Researcher: The target is a KTSC domain-containing protein from Methyloligella, possibly just one domain of it: MPYVNSGSIVYVEHDAKRSTMEITFRDVGTFTFHGVSEEVYLAFLDAPSQGRFYSDHIRQNYPSTFAGSVIEPMRSVPVFAS

The starting antibody Fv, numbered sequentially along each chain: VH: EVQLQESGPGLVKPSETLSLTCTVSGFSVRRNGISWVRQPPGKGLEWLGVMRILGTANYNSVFKSRLTISKDNSKNQVSLKLSSVTAADTAVYYCARKRQIGGILDYWGQGTLVTVSS VL: DIVLTQSPDSLAVSLGERATINCRASESVTGDDGIALHWFQQKPGQPPKLLIYRASDRASGIPDRFSGSGSRTDFTLTISSLQAEDVAVYYCHQFNKIPSTFGGGTKVEIK

Folding the sequences together gives this model.
């Protein structure tokens, strides 16, 4: 799960049926965040800063997948999986 | 096939209310912001305001006492009302999609000319 | 309000030559999500068309001869080899702060 810098988020999409939010980061790729409600997605889009919202509310609160690998959020007890 | 289309009366009398509708297809106003921008004939572009995803609007303070922007998610429409118009409000009025990221107005309607004349 | 000052007001350039347009902002147009300075092309009777966003990223379908650069308050749009179809008015635009604002425009024509 990426740390956000200036201009790093370039695309966001949400699938309400799967409760997933895809975020594409410049020069990195696309991460899928799981368990993200549509209400959180719309709040993210409406936020004054998507990068700050991501850092404050998404990055460490939702598990994600990237290239098939699961990444656990840091705000739960750390799990060193794999 | 992102499309935006402005519609409304082309002629408005002074002191009356200018009312326009932006109808969009290929995306939803529920998930995307819509800005209104106008251009007086032979002049530059002037930002009027934006309808935000969650349903509140932000206005250019020059117009905010006269300007109302509203939306109807079910019709995929955003409306503009500008009250107490004068000849200075004669312009081509555009609606444009505000992308979620970066405040980018990436797709614009064709525009509609509104003339304020007695 | 952020004032965007474009220079020059008009520019005549020979076919195949470089055109350079400047935009200066009265305060920084860099926010938490990066540079919120964009460039538009407008031909008579048409809406503005997005060319460059975030100072330097080309919009979809925009030829490589269009490039943007700059940071904080000073920005440049460059047309490396002017073509006949590039005759238009060019606007810079910021959405870093409300109200969103446009530059006054730069008319580019063939010398």
């Amino acid at each position: 799960m990426p740390y956000v810098n200036s201009g790093s988020i370039v695309y966001v999409e949400h699938d309400a049926k799967r409760s997933t939010m895809e975020i594409t980061f410049r020069d990195v790729g696309t991460f899928t965040f799981h368990g993200v409600s549509e209400e959180v997605y719309l709040a993210f889009l409406d936020a004054p800063s998507q990068g700050r919202f991501y850092s404050d509310h998404i990055r460490q609160n939702y598990p994600s997948t990237f290239a098939g690998s699961v990444i656990e959020p840091m705000r739960s007890v750390p799990v060193f999986a794999s | 096939e992102v499309q935006l289309q402005e519609s409304g009366p082309g002629l408005v009398k002074p002191s009356e209310t200018l009312s326009l509708t932006c109808t969009v297809s290929g995306f939803s106003v529920r998930r995307n912001g819509i800005s209104w921008v106008r251009q007086p004939p032979g002049k530059g572009l002037e930002w009027l305001g934006v309808m935000r995803i969650l349903g509140t609007a932000n206005y250019n303070s020059v117009f905010k006492s006269r300007l109302t922007i509203s939306k109807d998610n079910s019709k995929n429409q955003v409306s503009l009302k500008l009250s107490s118009v004068t000849a200075a409000d004669t312009a081509v009025y555009y609606c444009a999609r505000k992308r979620q990221i970066g405040g980018i107005l990436d797709y614009w309607g064709q525009g509609t000319l509104v003339t304020v004349s007695s | 309000d952020i004032v965007l000052t474009q220079s020059p007001d008009s520019l005549a350039v020979s076919l195949g030559e470089r055109a350079t347009i400047n935009c200066r902002a009265s305060e920084s147009v860099t926010g938490d999500d990066g540079i919120a300075l964009h460039w538009f092309q407008q031909k008579p009777g048409q809406p503005p068309k997005l060319l460059i966003y975030r100072a330097s990223d080309r919009a979809s379908g925009i030829p490589d001869r269009f490039s943007g650069s700059g940071s904080r308050t000073d920005f440049t749009l460059t047309i490396s080899s002017l073509q006949a179809e590039d005759v238009a008015v060019y606007y810079c635009h910021q959405f870093n702060k409300i109200p969103s604002t446009f530059g006054g425009g730069t008319k580019v024509e063939i010398k």

Modeller: All structures and binding effects here are computed, not measured.

Researcher: Is VH p.Leu54Phe with p.Gln100Val favourable for binding?

Modeller: No, it is predicted to be strongly unfavourable. In the starting design, VH Leu54 rests against target Leu42 and Asp46, while VH Gln100 touches target Leu45 and hydrogen-bonds to target Gln50. The variant cannot be placed reliably, so neither substitution can be singled out.

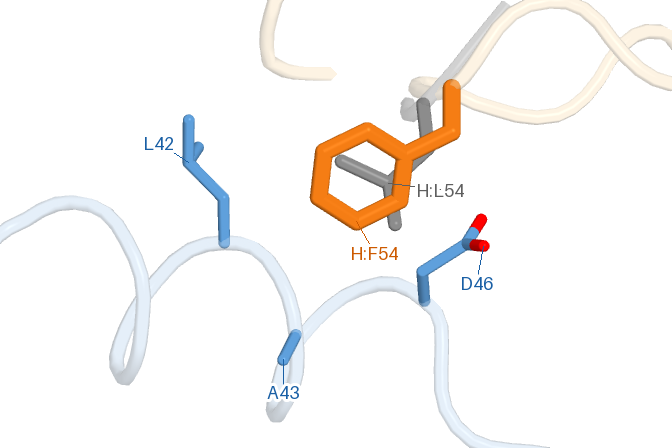
VH p.Leu54Phe near target Leu42, Ala43 and Asp46, with the old side chain gray, the new orange and target residues blue. In every panel, a dashed line is a polar contact in that particular model; a bond that most other predictions lack is treated as absent in the text.

Researcher: Do VH p.Leu54Ala and p.Ile101Thr with VL p.Gly34Phe and p.Arg54His favour binding or disfavour it?

Modeller: They are predicted to disfavour it. VH Ile101 normally packs against target Ile9 and Gln50, VL Gly34 bonds to target Ser6, and VL Arg54 to the target's Gly7 and Ile9 backbone. Shrinking two hydrophobic side chains may cost packing, but the new pose is too uncertain to tell.

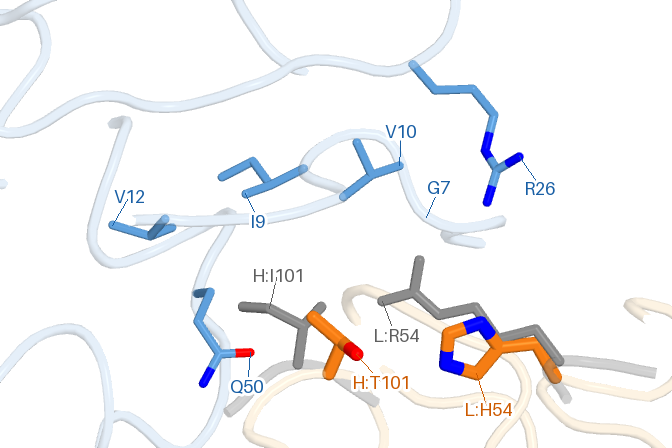
VH p.Ile101Thr and VL p.Arg54His near target Gly7, Ile9, Arg26 and Gln50.

Researcher: Where do VH p.Arg31Asn, p.Ile53Leu and p.Leu54Tyr with VL p.Gly34Pro land relative to the parent sequence?

Modeller: Far below it, by prediction. Asparagine cannot reproduce VH Arg31's salt bridge to target Glu38, and VH Ile53's fit against helical target Leu42 and Leu45 may be disturbed. No dependable pose emerges to test either idea.

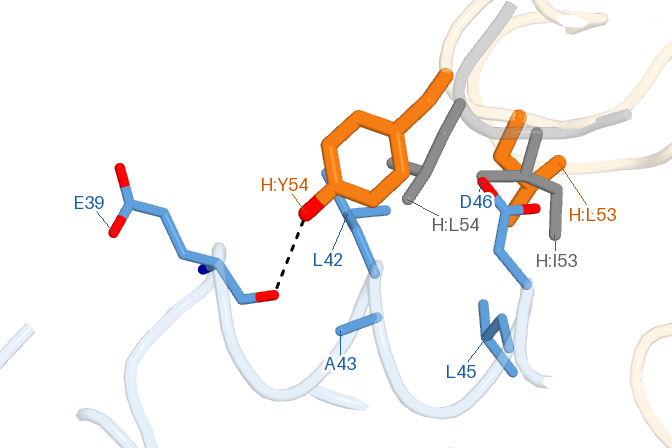
VH p.Ile53Leu and p.Leu54Tyr near target Leu42, Leu45 and Asp46.

Researcher: Is VH p.Asp106Ile a favourable change?

Modeller: Yes, it is predicted to be favourable and becomes the parent sequence. Neither residue at this CDR-H3 position holds a steady target contact. Elsewhere, VL Asp32 gains a backbone hydrogen bond with target Ser6, while VL Asp33 loses some contacts and VL Asp57 loses its salt bridge to target Arg26. These changes do not explain the gain.

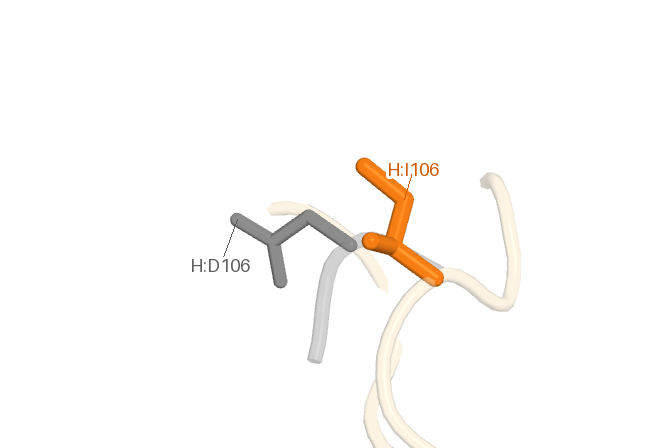
VH p.Asp106Ile, with no target residue close enough to draw.

Researcher: Do VL p.Arg54Thr and p.Ser100Ala favour binding?

Modeller: Their predicted effect is about neutral, so the parent sequence stays. VL Arg54 now only grazes target Gly7, and neither replacement engages the target, so there seems little to lose.

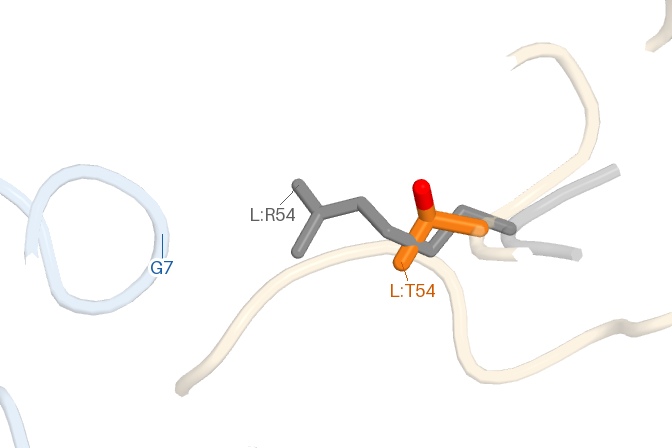
VL p.Arg54Thr near target Gly7.

Researcher: Where does VH p.Gln100Val with p.Ile104Pro land?

Modeller: Above the parent sequence in the predictions, and both carry forward. VH Gln100's hydrogen bond, now to the target's Val12 backbone, gives way to valine packing against target Leu45 and Gln50. The pose shifts, and VH Arg99 takes over the bond to Val12. VH Pro104, like isoleucine, makes no steady contact but might stiffen CDR-H3; their shares cannot be separated.

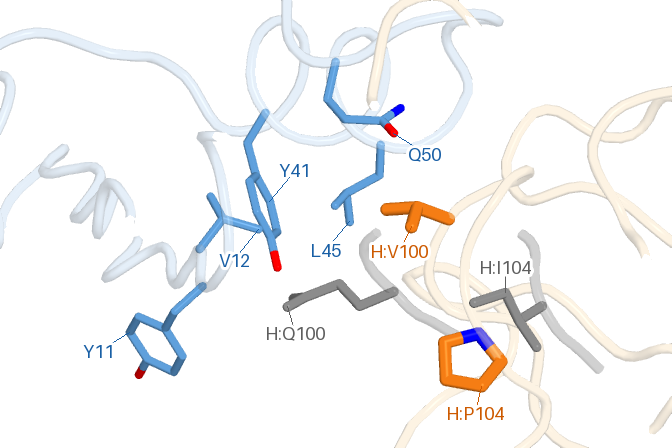
VH p.Gln100Val and p.Ile104Pro near target Val12, Leu45 and Gln50.

Researcher: Is VL p.Arg54Thr favourable alone?

Modeller: It is predicted to be neither favourable nor harmful, and is not kept. Neither side chain holds the target. The pose moves and VH Arg99 loses its bond to target Val12, without evident cost.

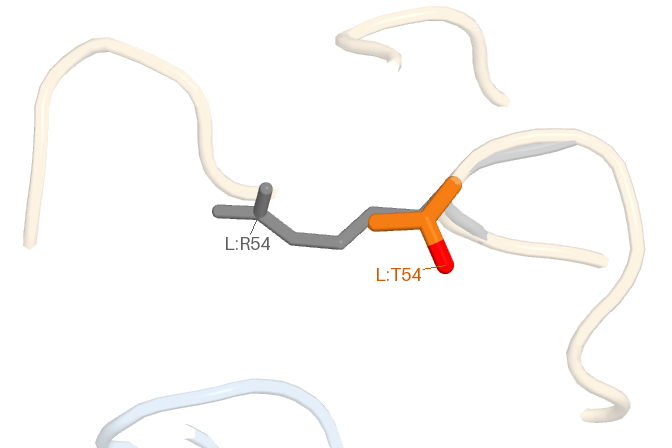
VL p.Arg54Thr, with the old binder laid onto the new pose and no target residue close enough to draw.

Researcher: Do VH p.Gly102Arg and p.Tyr107His with VL p.Arg54Thr and p.Ala59Leu favour binding?

Modeller: They are predicted to favour it, and all enter the parent sequence. None of the old residues has a steady contact. Now VL Thr54 and Leu59 pack against target Ala81 and Pro78, while VH Arg102 and His107 brush target Pro48 and Val77, respectively. Nonpolar contact with the target's hydrophobic tail plausibly helps, though p.Arg54Thr alone is neutral.

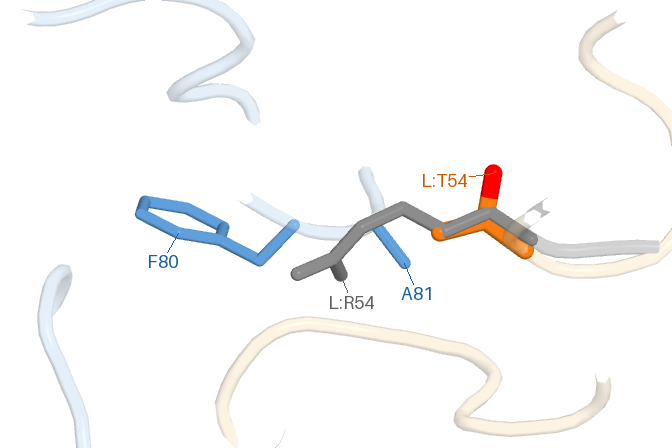
VL p.Arg54Thr near target Phe80 and Ala81, with the old binder laid onto the new pose.

Researcher: Where does VH p.Gly103Val with VL p.Asp32Gln land?

Modeller: Below the parent sequence, as modelled. VL Asp32's salt bridge to target Arg52 gives way to uncharged contacts with target Ser6 and Ser49. VH position 103 stays off the target, but the pose shifts and VH Val100 leaves target Leu45. Either lost charge pairing or reduced loop flexibility could matter.

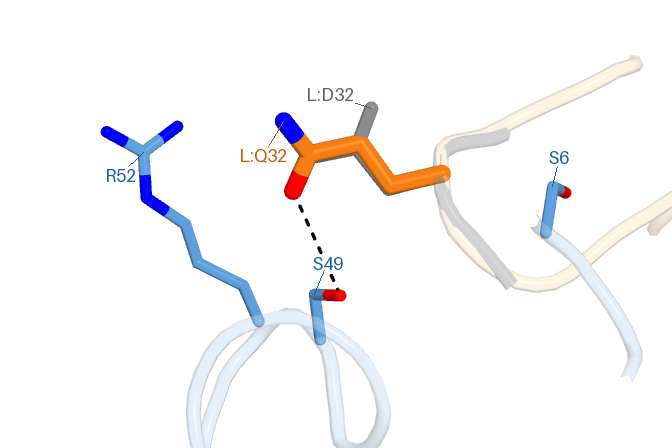
VL p.Asp32Gln near target Ser6, Ser49 and Arg52.

Researcher: Are VH p.Ile53Pro and p.Val100Gly with VL p.Asp32Ser and p.Asp33Ala favourable?

Modeller: No, the predicted loss is large. In the parent sequence, VH Val100 nestles among target Leu45, Gln50, Val79 and Phe80, and VL Asp33 hydrogen-bonds to target Ser49 and the Gln50 and Gly51 backbone. Removing these side chains along with VH Ile53 and VL Asp32 probably strips too many anchors; no trustworthy pose remains.

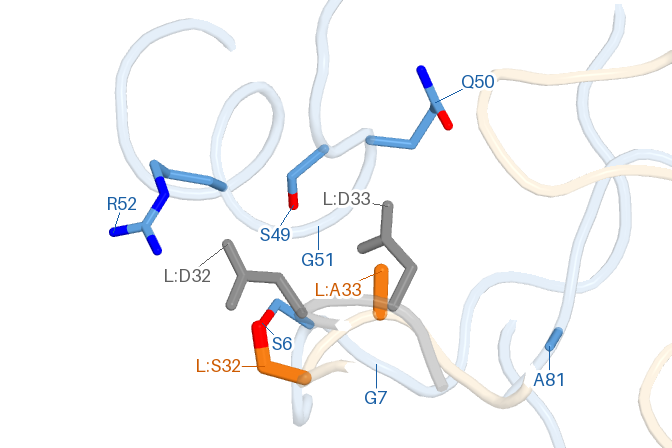
VL p.Asp32Ser and p.Asp33Ala near target Ser49, Gln50, Gly51 and Arg52, with the variant laid onto the earlier pose.

Researcher: Do VH p.Arg52Asp and p.Arg99Lys favour binding?

Modeller: They are predicted to disfavour it strongly. VH Arg52 forms a salt bridge with target Asp46, which an aspartate would likely repel. VH Arg99 pairs with target Glu13, hydrogen-bonds to target Val12 and Tyr41, and lies against target Val79. Lysine keeps the charge, but with the pose unresolved its own effect is unknown.

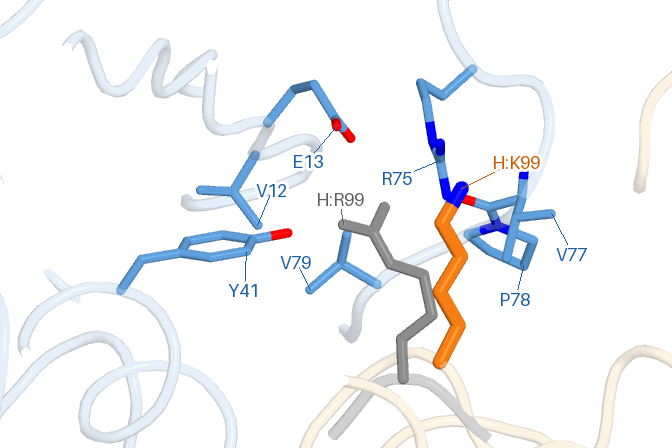
VH p.Arg99Lys near target Val12, Glu13, Tyr41 and Val79, with the variant laid onto the earlier pose.

Researcher: Where does VH p.Arg99Glu with VL p.Asp32Ser land?

Modeller: Far below the parent sequence, by prediction. In a shifted pose, VH Glu99 touches only target Tyr3, and VL Ser32 bonds to target Ser49. Both salt bridges vanish, and target Glu13 presumably repels the glutamate.

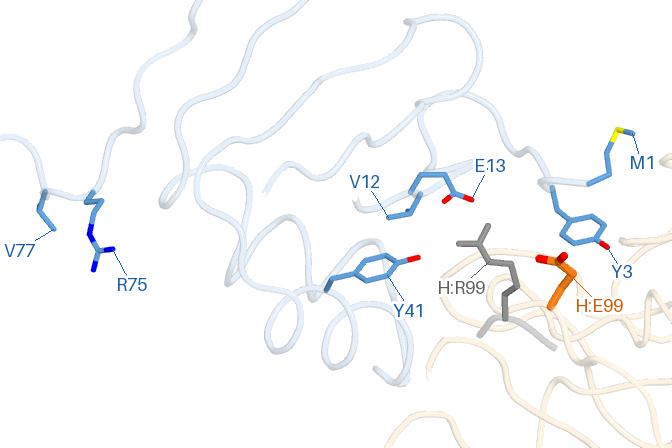
VH p.Arg99Glu near target Tyr3, Val12, Glu13 and Tyr41.

Researcher: Is VH p.Arg99His with p.Pro104Tyr favourable?

Modeller: No, it is predicted to be very unfavourable. VH His99, shorter and mostly uncharged, keeps none of arginine's contacts, and VH Tyr104 loses proline's faint touch on target Pro78. The binder shifts, bringing VH Arg102 to the target's Gly7 and Ile9 backbone but also near the like charge of target Arg26.

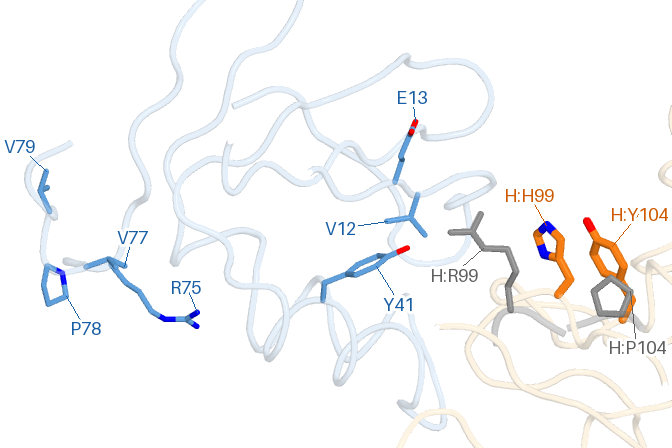
VH p.Arg99His and p.Pro104Tyr near target Glu13, Tyr41 and Pro78.

Researcher: Do VH p.Arg31Lys and p.Pro104Leu with VL p.Thr54Arg and p.Leu59Ala favour binding?

Modeller: They are predicted to disfavour it. VH Lys31 keeps the salt bridge to target Glu38 but loses target Tyr41. VL Arg54 reaches the target's Ile9 backbone, while the tail contacts of VH Pro104, VL Thr54 and VL Leu59 disappear. VH Val100 also loses packing as the pose moves, suggesting a generally looser fit.

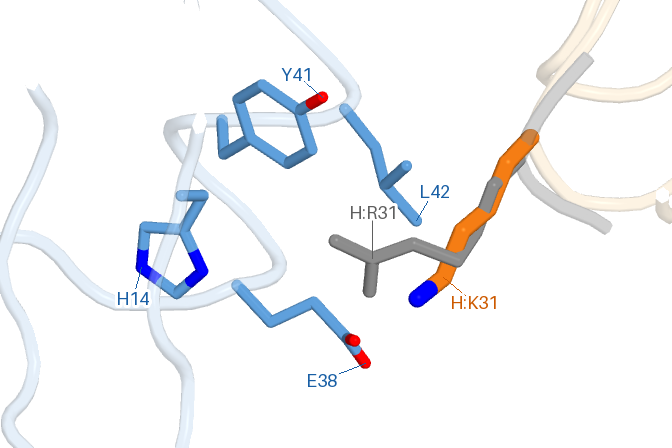
VH p.Arg31Lys near target Glu38, Tyr41 and Leu42.

Researcher: Where does VH p.Arg52Phe with p.Arg99Ala land?

Modeller: Its predicted binding is far below the parent sequence's. VH Phe52 still lies against target Asp46 without polar bonds, and VH Ala99 merely skims target Pro78 and Val79. New contacts in the shifted pose apparently cannot replace both salt bridges.

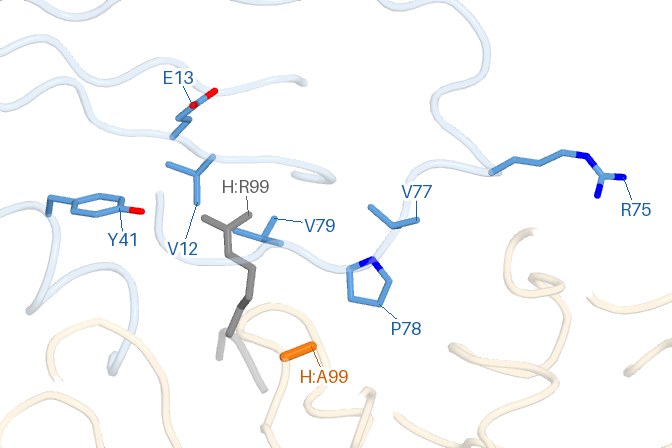
VH p.Arg99Ala near target Glu13, Pro78 and Val79.

Researcher: Is VH p.Arg99Tyr favourable?

Modeller: No, it is predicted to be unfavourable. Tyrosine keeps the hydrogen bonds to target Val12 and Tyr41 and the packing on Val79, and adds target Leu45. Only the salt bridge to target Glu13 goes, suggesting that the charge matters.

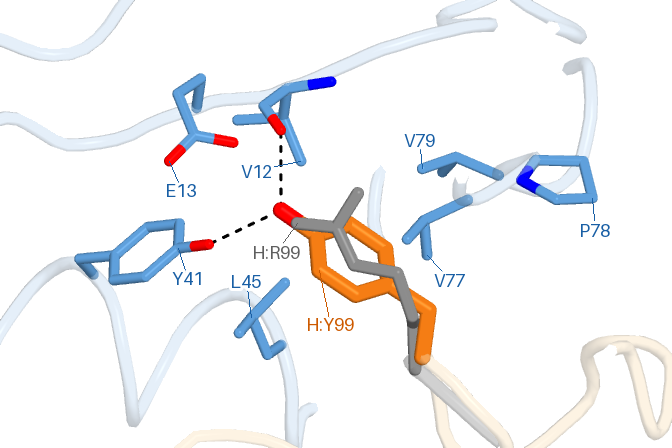
VH p.Arg99Tyr near target Val12, Glu13, Tyr41, Leu45 and Val79.

Researcher: Which design is best overall?

Modeller: The one carrying VH p.Gln100Val, p.Gly102Arg, p.Ile104Pro, p.Asp106Ile and p.Tyr107His with VL p.Arg54Thr and p.Ala59Leu. It is predicted to bind far better than the start, with moderate confidence in its interface.

Its sequence is: VH: EVQLQESGPGLVKPSETLSLTCTVSGFSVRRNGISWVRQPPGKGLEWLGVMRILGTANYNSVFKSRLTISKDNSKNQVSLKLSSVTAADTAVYYCARKRVIRGPLIHWGQGTLVTVSS VL: DIVLTQSPDSLAVSLGERATINCRASESVTGDDGIALHWFQQKPGQPPKLLIYTASDRLSGIPDRFSGSGSRTDFTLTISSLQAEDVAVYYCHQFNKIPSTFGGGTKVEIK

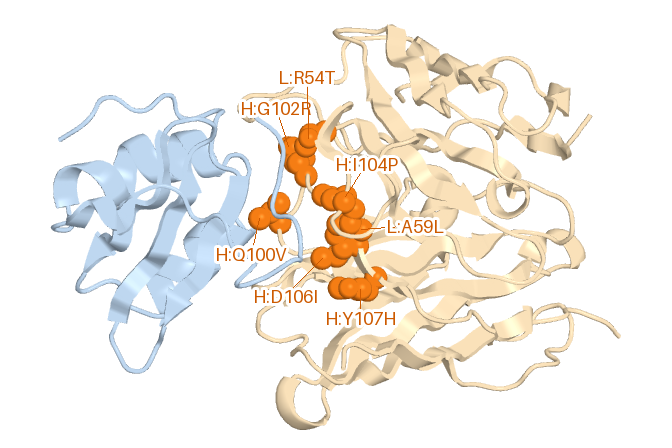
The final complex, with the target pale blue, the binder pale orange and side chains differing from the start as orange spheres.

Researcher: What does this target want from a binder?

Modeller: The predictions favour complementary charges around hydrophobic packing. VH Arg30 and Arg31 meet target Glu38, VH Arg52 meets target Asp46, and VH Arg99 meets target Glu13. VL Asp32 and Asp57 face target Arg52 and Arg26, while VL Asp33 hydrogen-bonds around target Ser49.

Aliphatic VH Ile53, Leu54 and Val100 cover the target's helix from Leu42 to Asp46. VH Val100 and Ile106, with VL Tyr53, Thr54 and Leu59, hold the target's tail from Val77 to Ala81.

The predictions argue against removing or reversing the paired charges, or trimming those packing side chains. Most of that evidence comes from combined substitutions; the clearest single case is for keeping arginine at VH position 99.